User: The target is a bacterial RidA family protein with this sequence: MARRSIDIEGFEHSNPIPAATRVGPLVMSSITPPFNPGGRSVPDTLEEQIDNLFTHVGKMLEAAGASWDHMAKMTFYVTDPVASRNALNGPWERFFPDPQSRPARHNLQVPDTGGKVLISCTFVAYVED
The starting binder is a 121-residue nanobody: EVQLVESGGGLVQPGGSLRLSCAASGFTFDDYDMYWVRQAPGKGLEWVSEIEPGGDTTKYPDSVKGRFTISRDNAKNTLYLQMNSLRPEDTAVYYCAKEDFDGSSPPSLYRGQGTLVTVSS

Folding the sequences together gives this model.
């Protein structure tokens, strides 16, 4: 299967990097930032930023011909691992309600550079025909 | 290439005023929150002001609220900081800044080279 670059509106880069890529059944994303839809502004709260991430990931999945049921792993890049782990648990249980069928989840701490972004993510999804 | 170039710093007496400018290029200025941050001698970076893309929403810490005003001219790709009632503790290098995101790394704060403001008798 040929590799297909996937983009969604508002995630254009100066670097030659797509929002995600699909190779056969495999979908992998680049870094997904928590920007408000339609621009590059960042909401104030961790909860709003998480909501934006899940919205953007949902759009990437749809553009790739996948769904949330195909999610295999999400990796979160966070400035505060404890706060982010706690804030992610609610959305995690809502999007993946079956405790026997949840994706892998991993938080990695990144330096706080003084901006508003508290959390970003990448994902891997797998689609069976 | 992204560039942020600050100007307008200088020496001013306590109670005086200065207006800083930041010329932006290499990105879609209208899409971004913009910031002023500062670094006093021997100290870390301190957030000074923030303005949303439309220019309607501004934020300030208590230390500068009522004395500093952030503004932007999206037609000229320029950010401003009007600083009034300056105090010796406002002495710092002032930086224009934005969230930097290139798809390969988590977003981080990007800032220019800065402009020095010295408030002294």
């Amino acid at each position: 299967m040929a590799r297909r670059s996937i983009d969604i509106e508002g995630f254009e880069h100066s670097n030659p990097i797509p929002a995600a890529t699909r190779v056969g059944p495999l979908v992998m994303s680049s870094i997904t930032p928590p920007f408000n839809p339609g621009g590059r502004s960042v909401p104030d709260t961790l909860e709003e930023q998480i909501d934006n991430l899940f919205t953007h990931v949902g759009k990437m999945l749809e553009a790739a011909g996948a769904s949330w049921d195909h999610m295999a792993k999400m990796t979160f890049y966070v400035t505060d691992p404890v706060a982010s782990r706690n804030a992610l648990n609610g959305p995690w249980e809502r999007f993946f309600p079956d405790p026997q069928s949840r994706p892998a989840r991993h938080n990695l701490q990144v330096p706080d550079t003084g901006g508003k972004v508290l959390i970003s993510c990448t994902f891997v999804a797998y689609v069976e025909d | 290439e992204v560039q942020l170039v600050e100007s307008g710093g200088g020496l001013v007496q306590p109670g005086g005023s200065l207006r800083l400018s930041c010329a932006a290029s290499g990105f879609t200025f209208d899409d971004y929150d913009m910031y002023w941050v500062r670094q006093a001698p021997g100290k870390g970076l301190e957030w000074v002001s923030e303005i949303e893309p439309g220019g309607d929403t501004t934020k300030y810490p208590d230390s500068v609220k009522g004395r500093f005003t952030i503004s932007r001219d999206n037609a000229k790709n320029t950010l401003y900081l009007q600083m009034n009632s300056l105090r010796p503790e406002d002495t710092a290098v002032y930086y224009c800044a934005k969230e930097d995101f290139d798809g390969s790394s988590p977003p981080s704060l990007y800032r220019g080279q800065g402009t020095l403001v010295t408030v002294s008798s």
What is the site like?

Advisor: It is mostly loops. The target offers nonpolar surface at Ile31, Pro33 and Phe35, polar stretches at His13 to Asn15 and Arg40 to Asp44, and a glycine-rich loop from Thr113 to Val117. All structures and binding outcomes here come from prediction, not measurement. Numbering runs sequentially along each chain rather than following an antibody scheme.

User: Call the best design so far the template. How does the first trial, p.Gly103Glu in its CDR3, fare?

Advisor: It gives a poorer predicted binder. Gly103 makes a backbone hydrogen bond with target Ile31, whereas glutamate only grazes target Ser14, Asn15 and Ile17. The loop may need glycine's small size or flexibility.

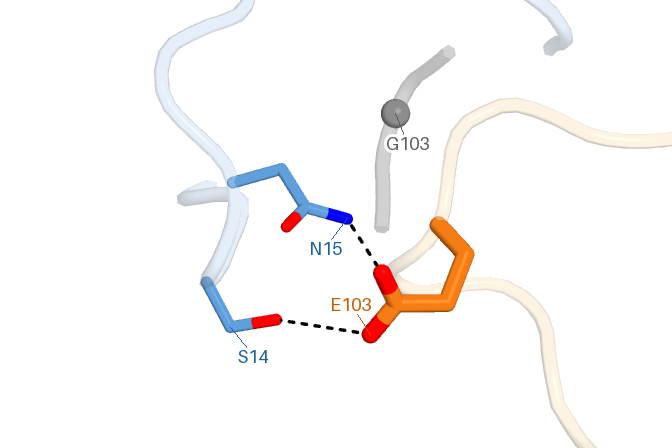
The p.Gly103Glu change near target Ser14 and Asn15, with the old binder laid onto the new pose, the old side chain gray, the new orange and target residues blue. The close-ups each come from a single predicted structure, whose polar contacts are dashed; a bond that most other predictions lack is treated as absent in the text.

User: What about p.Asp33Trp in CDR1?

Advisor: The variant is about as likely to bind, by the model, so the template stays. Tryptophan keeps contact with target Ser41 and adds Arg40, but gives up aspartate's hydrogen bond to the Val42 backbone. Binder Phe101 also gains contact with target Arg40, while binder Asp31 and Tyr32 each lose one there. Gains and losses seem to cancel.

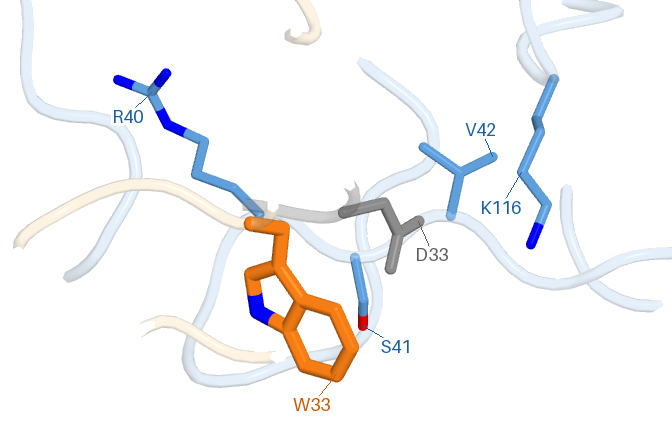
The p.Asp33Trp change with target Arg40, Ser41 and Val42.

User: And p.Pro106Ser in CDR3?

Advisor: This is a poorer predicted binder. Proline rests against target Ile31 and Tyr77; serine meets target Val110 instead, and binder Leu109 loses its backbone hydrogen bond to target Thr113. The ring probably supplies both nonpolar surface and stiffness.

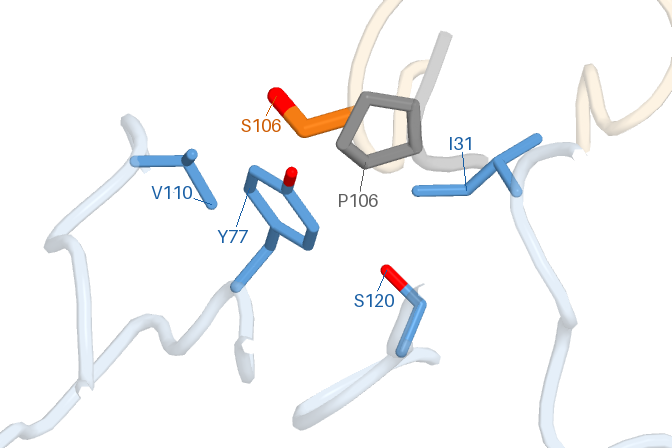
The p.Pro106Ser change with target Ile31, Tyr77 and Val110.

User: What does p.Glu99Leu in CDR3 do?

Advisor: It makes a better predicted binder, which becomes the template. Glutamate hydrogen-bonds to the backbone of target Lys116 and Val117; leucine instead nestles against target Val42 and Val117. Binder Pro107 also gains contact with target Phe35. A nonpolar side chain plausibly suits these valines and avoids the cost of burying a charge.

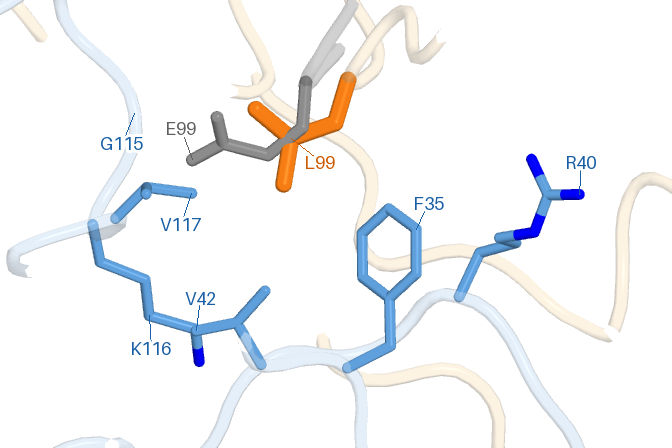
The p.Glu99Leu change with target Val42, Lys116 and Val117.

User: With Leu99 in place, how does p.Gly103Glu fare?

Advisor: By the model, it is far less likely to bind. Glutamate now lies against target His13 and Ile17, without glycine's backbone bond to Ile31. Binder Phe101 and Asp102 both lose contact with target His13, suggesting that the added side chain displaces its neighbours.

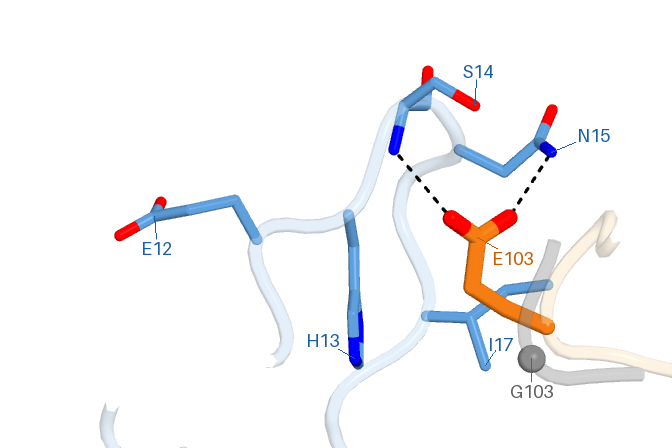
The p.Gly103Glu change with target His13 and Ile17.

User: What about p.Ser108Lys in CDR3?

Advisor: It is a comparable predicted binder and is not carried forward. Either residue touches target Thr113. Binder Pro107 and Leu109 gain backbone hydrogen bonds to that threonine, perhaps offsetting those lost to target Ser41 and Ile31.

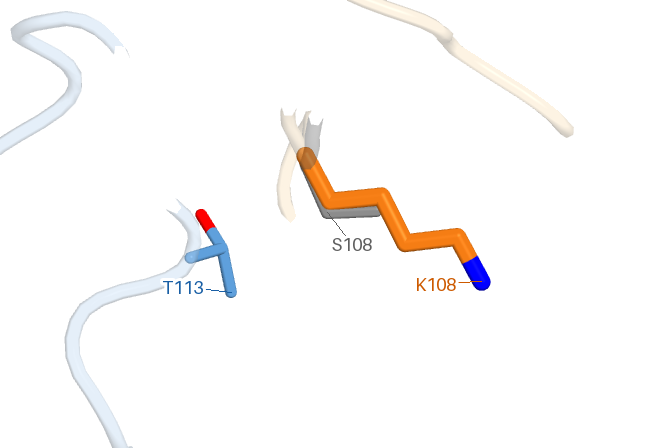
The p.Ser108Lys change with target Thr113.

User: And p.Asp33Glu in CDR1?

Advisor: The result is a poorer predicted binder. In this template, Asp33 touches target Ser41, hydrogen-bonds to the Val42 backbone and forms a salt bridge with Lys116. Glutamate keeps only the Ser41 contact. Its extra carbon may misplace the charge while offering little in return.

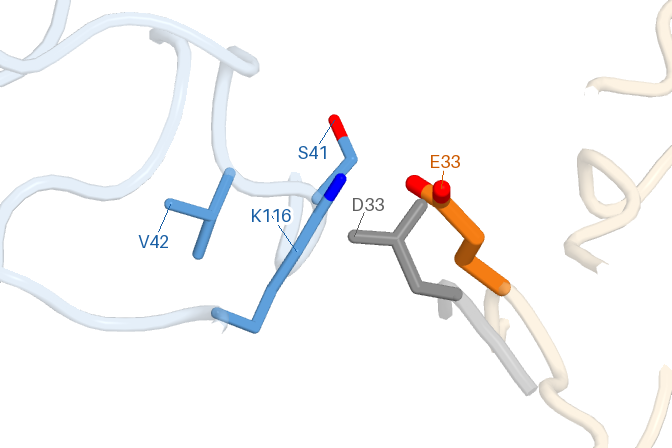
The p.Asp33Glu change with target Ser41, Val42 and Lys116.

User: How does p.Asp33Trp fare on this template?

Advisor: It is a far better predicted binder and becomes the template, keeping Leu99. Tryptophan trades aspartate's hydrogen bond and salt bridge for packing against target Arg40, still touching Ser41. In the binder framework, Leu45 reaches target Thr113 and Trp47 forms a backbone hydrogen bond with target Gly114. Binder Tyr35 also regains target Lys116.

The same change is neutral alongside Glu99, so its benefit depends on position 99. Together, Trp33 and Leu99 may let the nanobody settle differently.

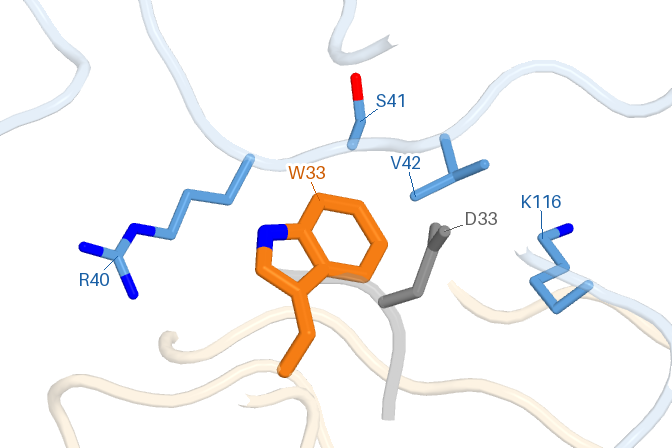
The p.Asp33Trp change with target Arg40, Ser41 and Lys116.

User: What happens with p.Pro106Val in CDR3?

Advisor: That design is far less likely to bind, by the model. Valine keeps target Tyr77 but loses Ile31, and framework packing against target Thr113 and Gly114 goes too. Since valine is also nonpolar, proline's shape or backbone constraint probably matters.

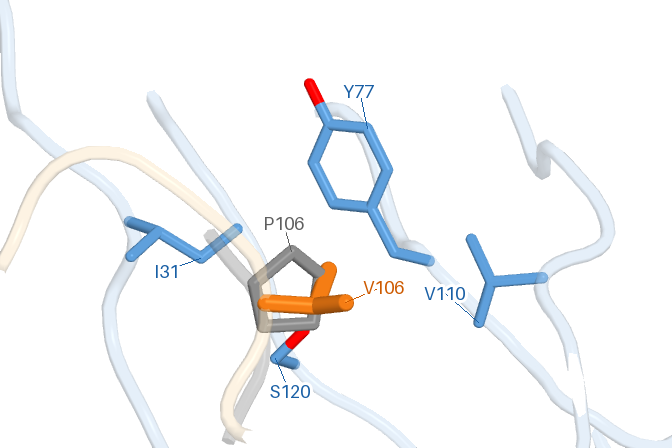
The p.Pro106Val change with target Ile31 and Tyr77.

User: And p.Asp102Leu in CDR3?

Advisor: It yields a far poorer predicted binder. The Asp102 backbone hydrogen-bonds to target His13 and Asn15, while leucine keeps only the Asn15 bond. Binder Pro107 also leaves target Pro34. These small differences do not readily explain so large a drop.

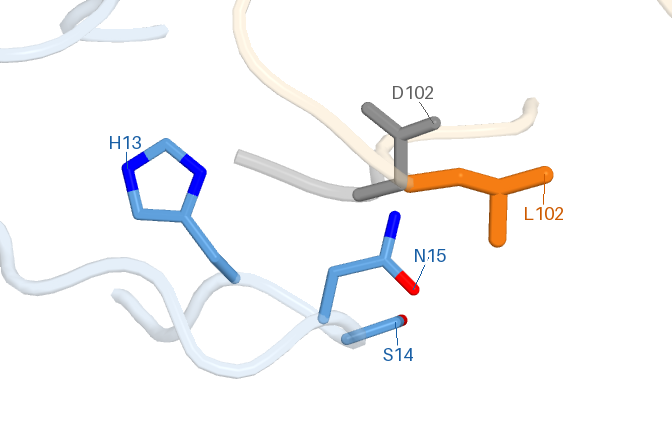
The p.Asp102Leu change with target His13 and Asn15.

User: What does p.Phe101Glu in CDR3 do?

Advisor: By the model, it leaves the nanobody far less likely to bind. Phenylalanine spans target His13, Ile31, Pro33, Phe35 and Arg40. Glutamate loses the first three, gaining a hydrogen bond to target Ser14 and a salt bridge with Arg40. Those polar links apparently cannot replace the ring's broad packing.

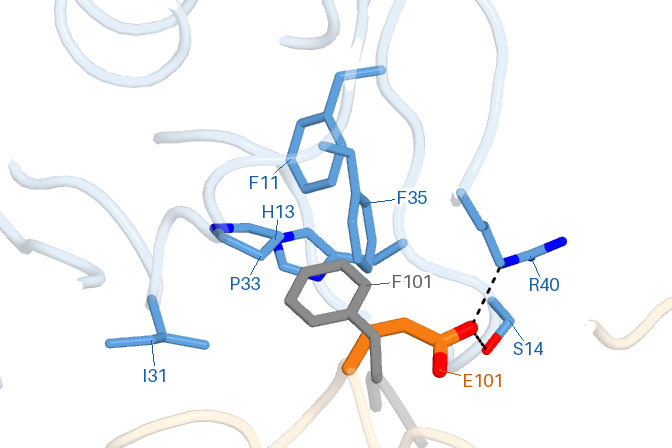
The p.Phe101Glu change with target Ser14, Ile31, Phe35 and Arg40.

User: How about p.Pro106Glu in CDR3?

Advisor: This is a far poorer predicted binder. No reliable arrangement of the complex emerges, so its contacts are unknown. A flexible, charged side chain may be ill suited to proline's place against target Ile31 and Tyr77.

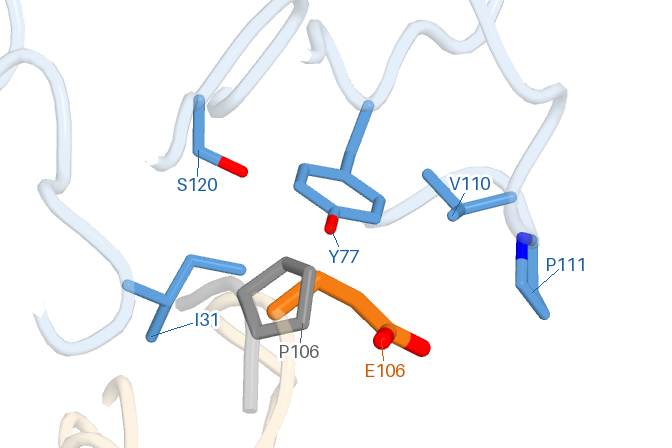
The p.Pro106Glu change with target Ile31 and Tyr77.

User: What comes of p.Glu50Phe in CDR2?

Advisor: The variant is far less likely to bind, by the model. Glu50 forms a salt bridge with target Lys116, which phenylalanine cannot make. That loss or the added bulk could be responsible, but the new pose is too uncertain to tell.

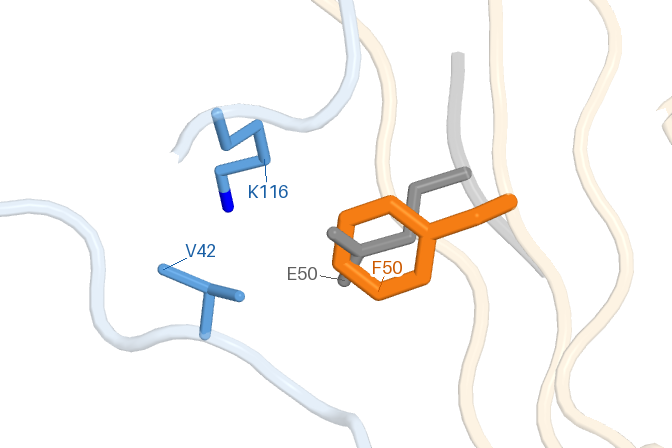
The p.Glu50Phe change with target Val42 and Lys116.

User: And p.Tyr35Gly in CDR1?

Advisor: A far poorer predicted binder results. Tyrosine lies against target Lys116, and the glycine variant cannot be placed with confidence. Removing the ring may leave a gap or loosen the nanobody's own structure.

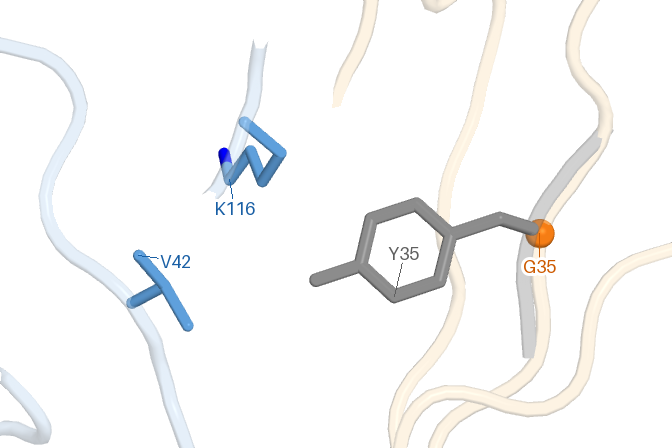
The p.Tyr35Gly variant laid onto the earlier design's pose, with target Val42 and Lys116.

User: What about p.Phe101Val in CDR3?

Advisor: It is far less likely to bind, by the model. Valine retains target Phe35 and Arg40 but misses His13, Ile31 and Pro33, although binder Gly103 gains a backbone bond with target Ile31. Taken with the glutamate trial, this suggests that position 101 needs aromatic reach as well as nonpolar character.

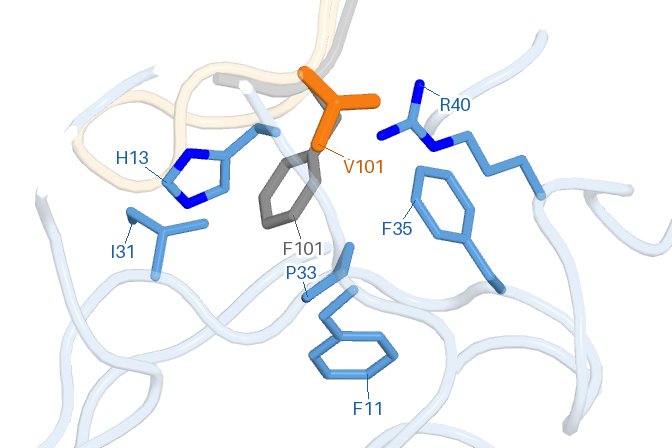
The p.Phe101Val change with target His13, Ile31, Pro33, Phe35 and Arg40.

User: How does p.Leu109Tyr in CDR3 fare?

Advisor: It gives a far poorer predicted binder. Tyrosine keeps leucine's contacts with target Thr113, adds Gly115 and Val117, and hydrogen-bonds to the Lys116 and Val117 backbone. However, binder Tyr35, Trp47 and Pro107 lose packing against target Lys116, Gly114 and Pro34, respectively. The larger ring may gain its contacts at the expense of the surrounding fit.

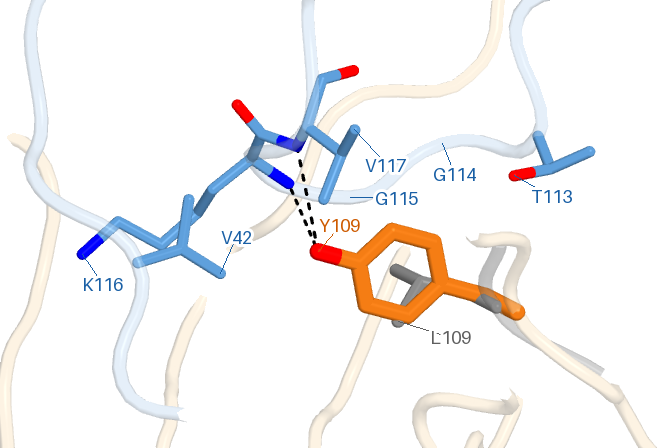
The p.Leu109Tyr change with target Thr113, Gly115, Lys116 and Val117.

User: Which design is best overall?

Advisor: The template carrying p.Glu99Leu and p.Asp33Trp, a far better predicted binder than the start, with a confidently modelled interface: EVQLVESGGGLVQPGGSLRLSCAASGFTFDDYWMYWVRQAPGKGLEWVSEIEPGGDTTKYPDSVKGRFTISRDNAKNTLYLQMNSLRPEDTAVYYCAKLDFDGSSPPSLYRGQGTLVTVSS

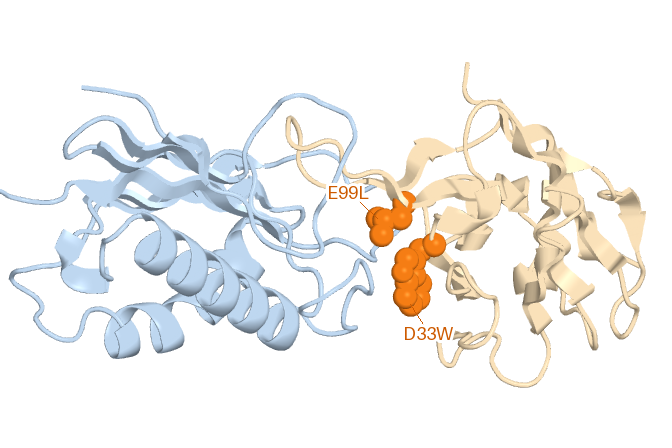
The whole final complex, with the target pale blue, the binder pale orange and the side chains that differ from the start as orange spheres.

User: What does this target want from a binder?

Advisor: The predictions favor a large aromatic at binder position 101 across target Ile31, Pro33 and Phe35, and proline at binder 106 against target Ile31 and Tyr77. They favor binder Leu99 and, alongside it, Trp33. In the final complex both touch target Arg40, with the leucine also meeting Phe35 and the tryptophan Ser41. Target Lys116 appears well served by the binder's acidic Glu50 and aromatic Tyr35.

They also favor keeping binder Asp102, Gly103 and Leu109, while position 108 tolerates lysine. They disfavor glutamate at binder 33, 101, 103 or 106, smaller side chains at 35 or 101, and aromatic bulk at 50 or 109, even where a replacement adds hydrogen bonds.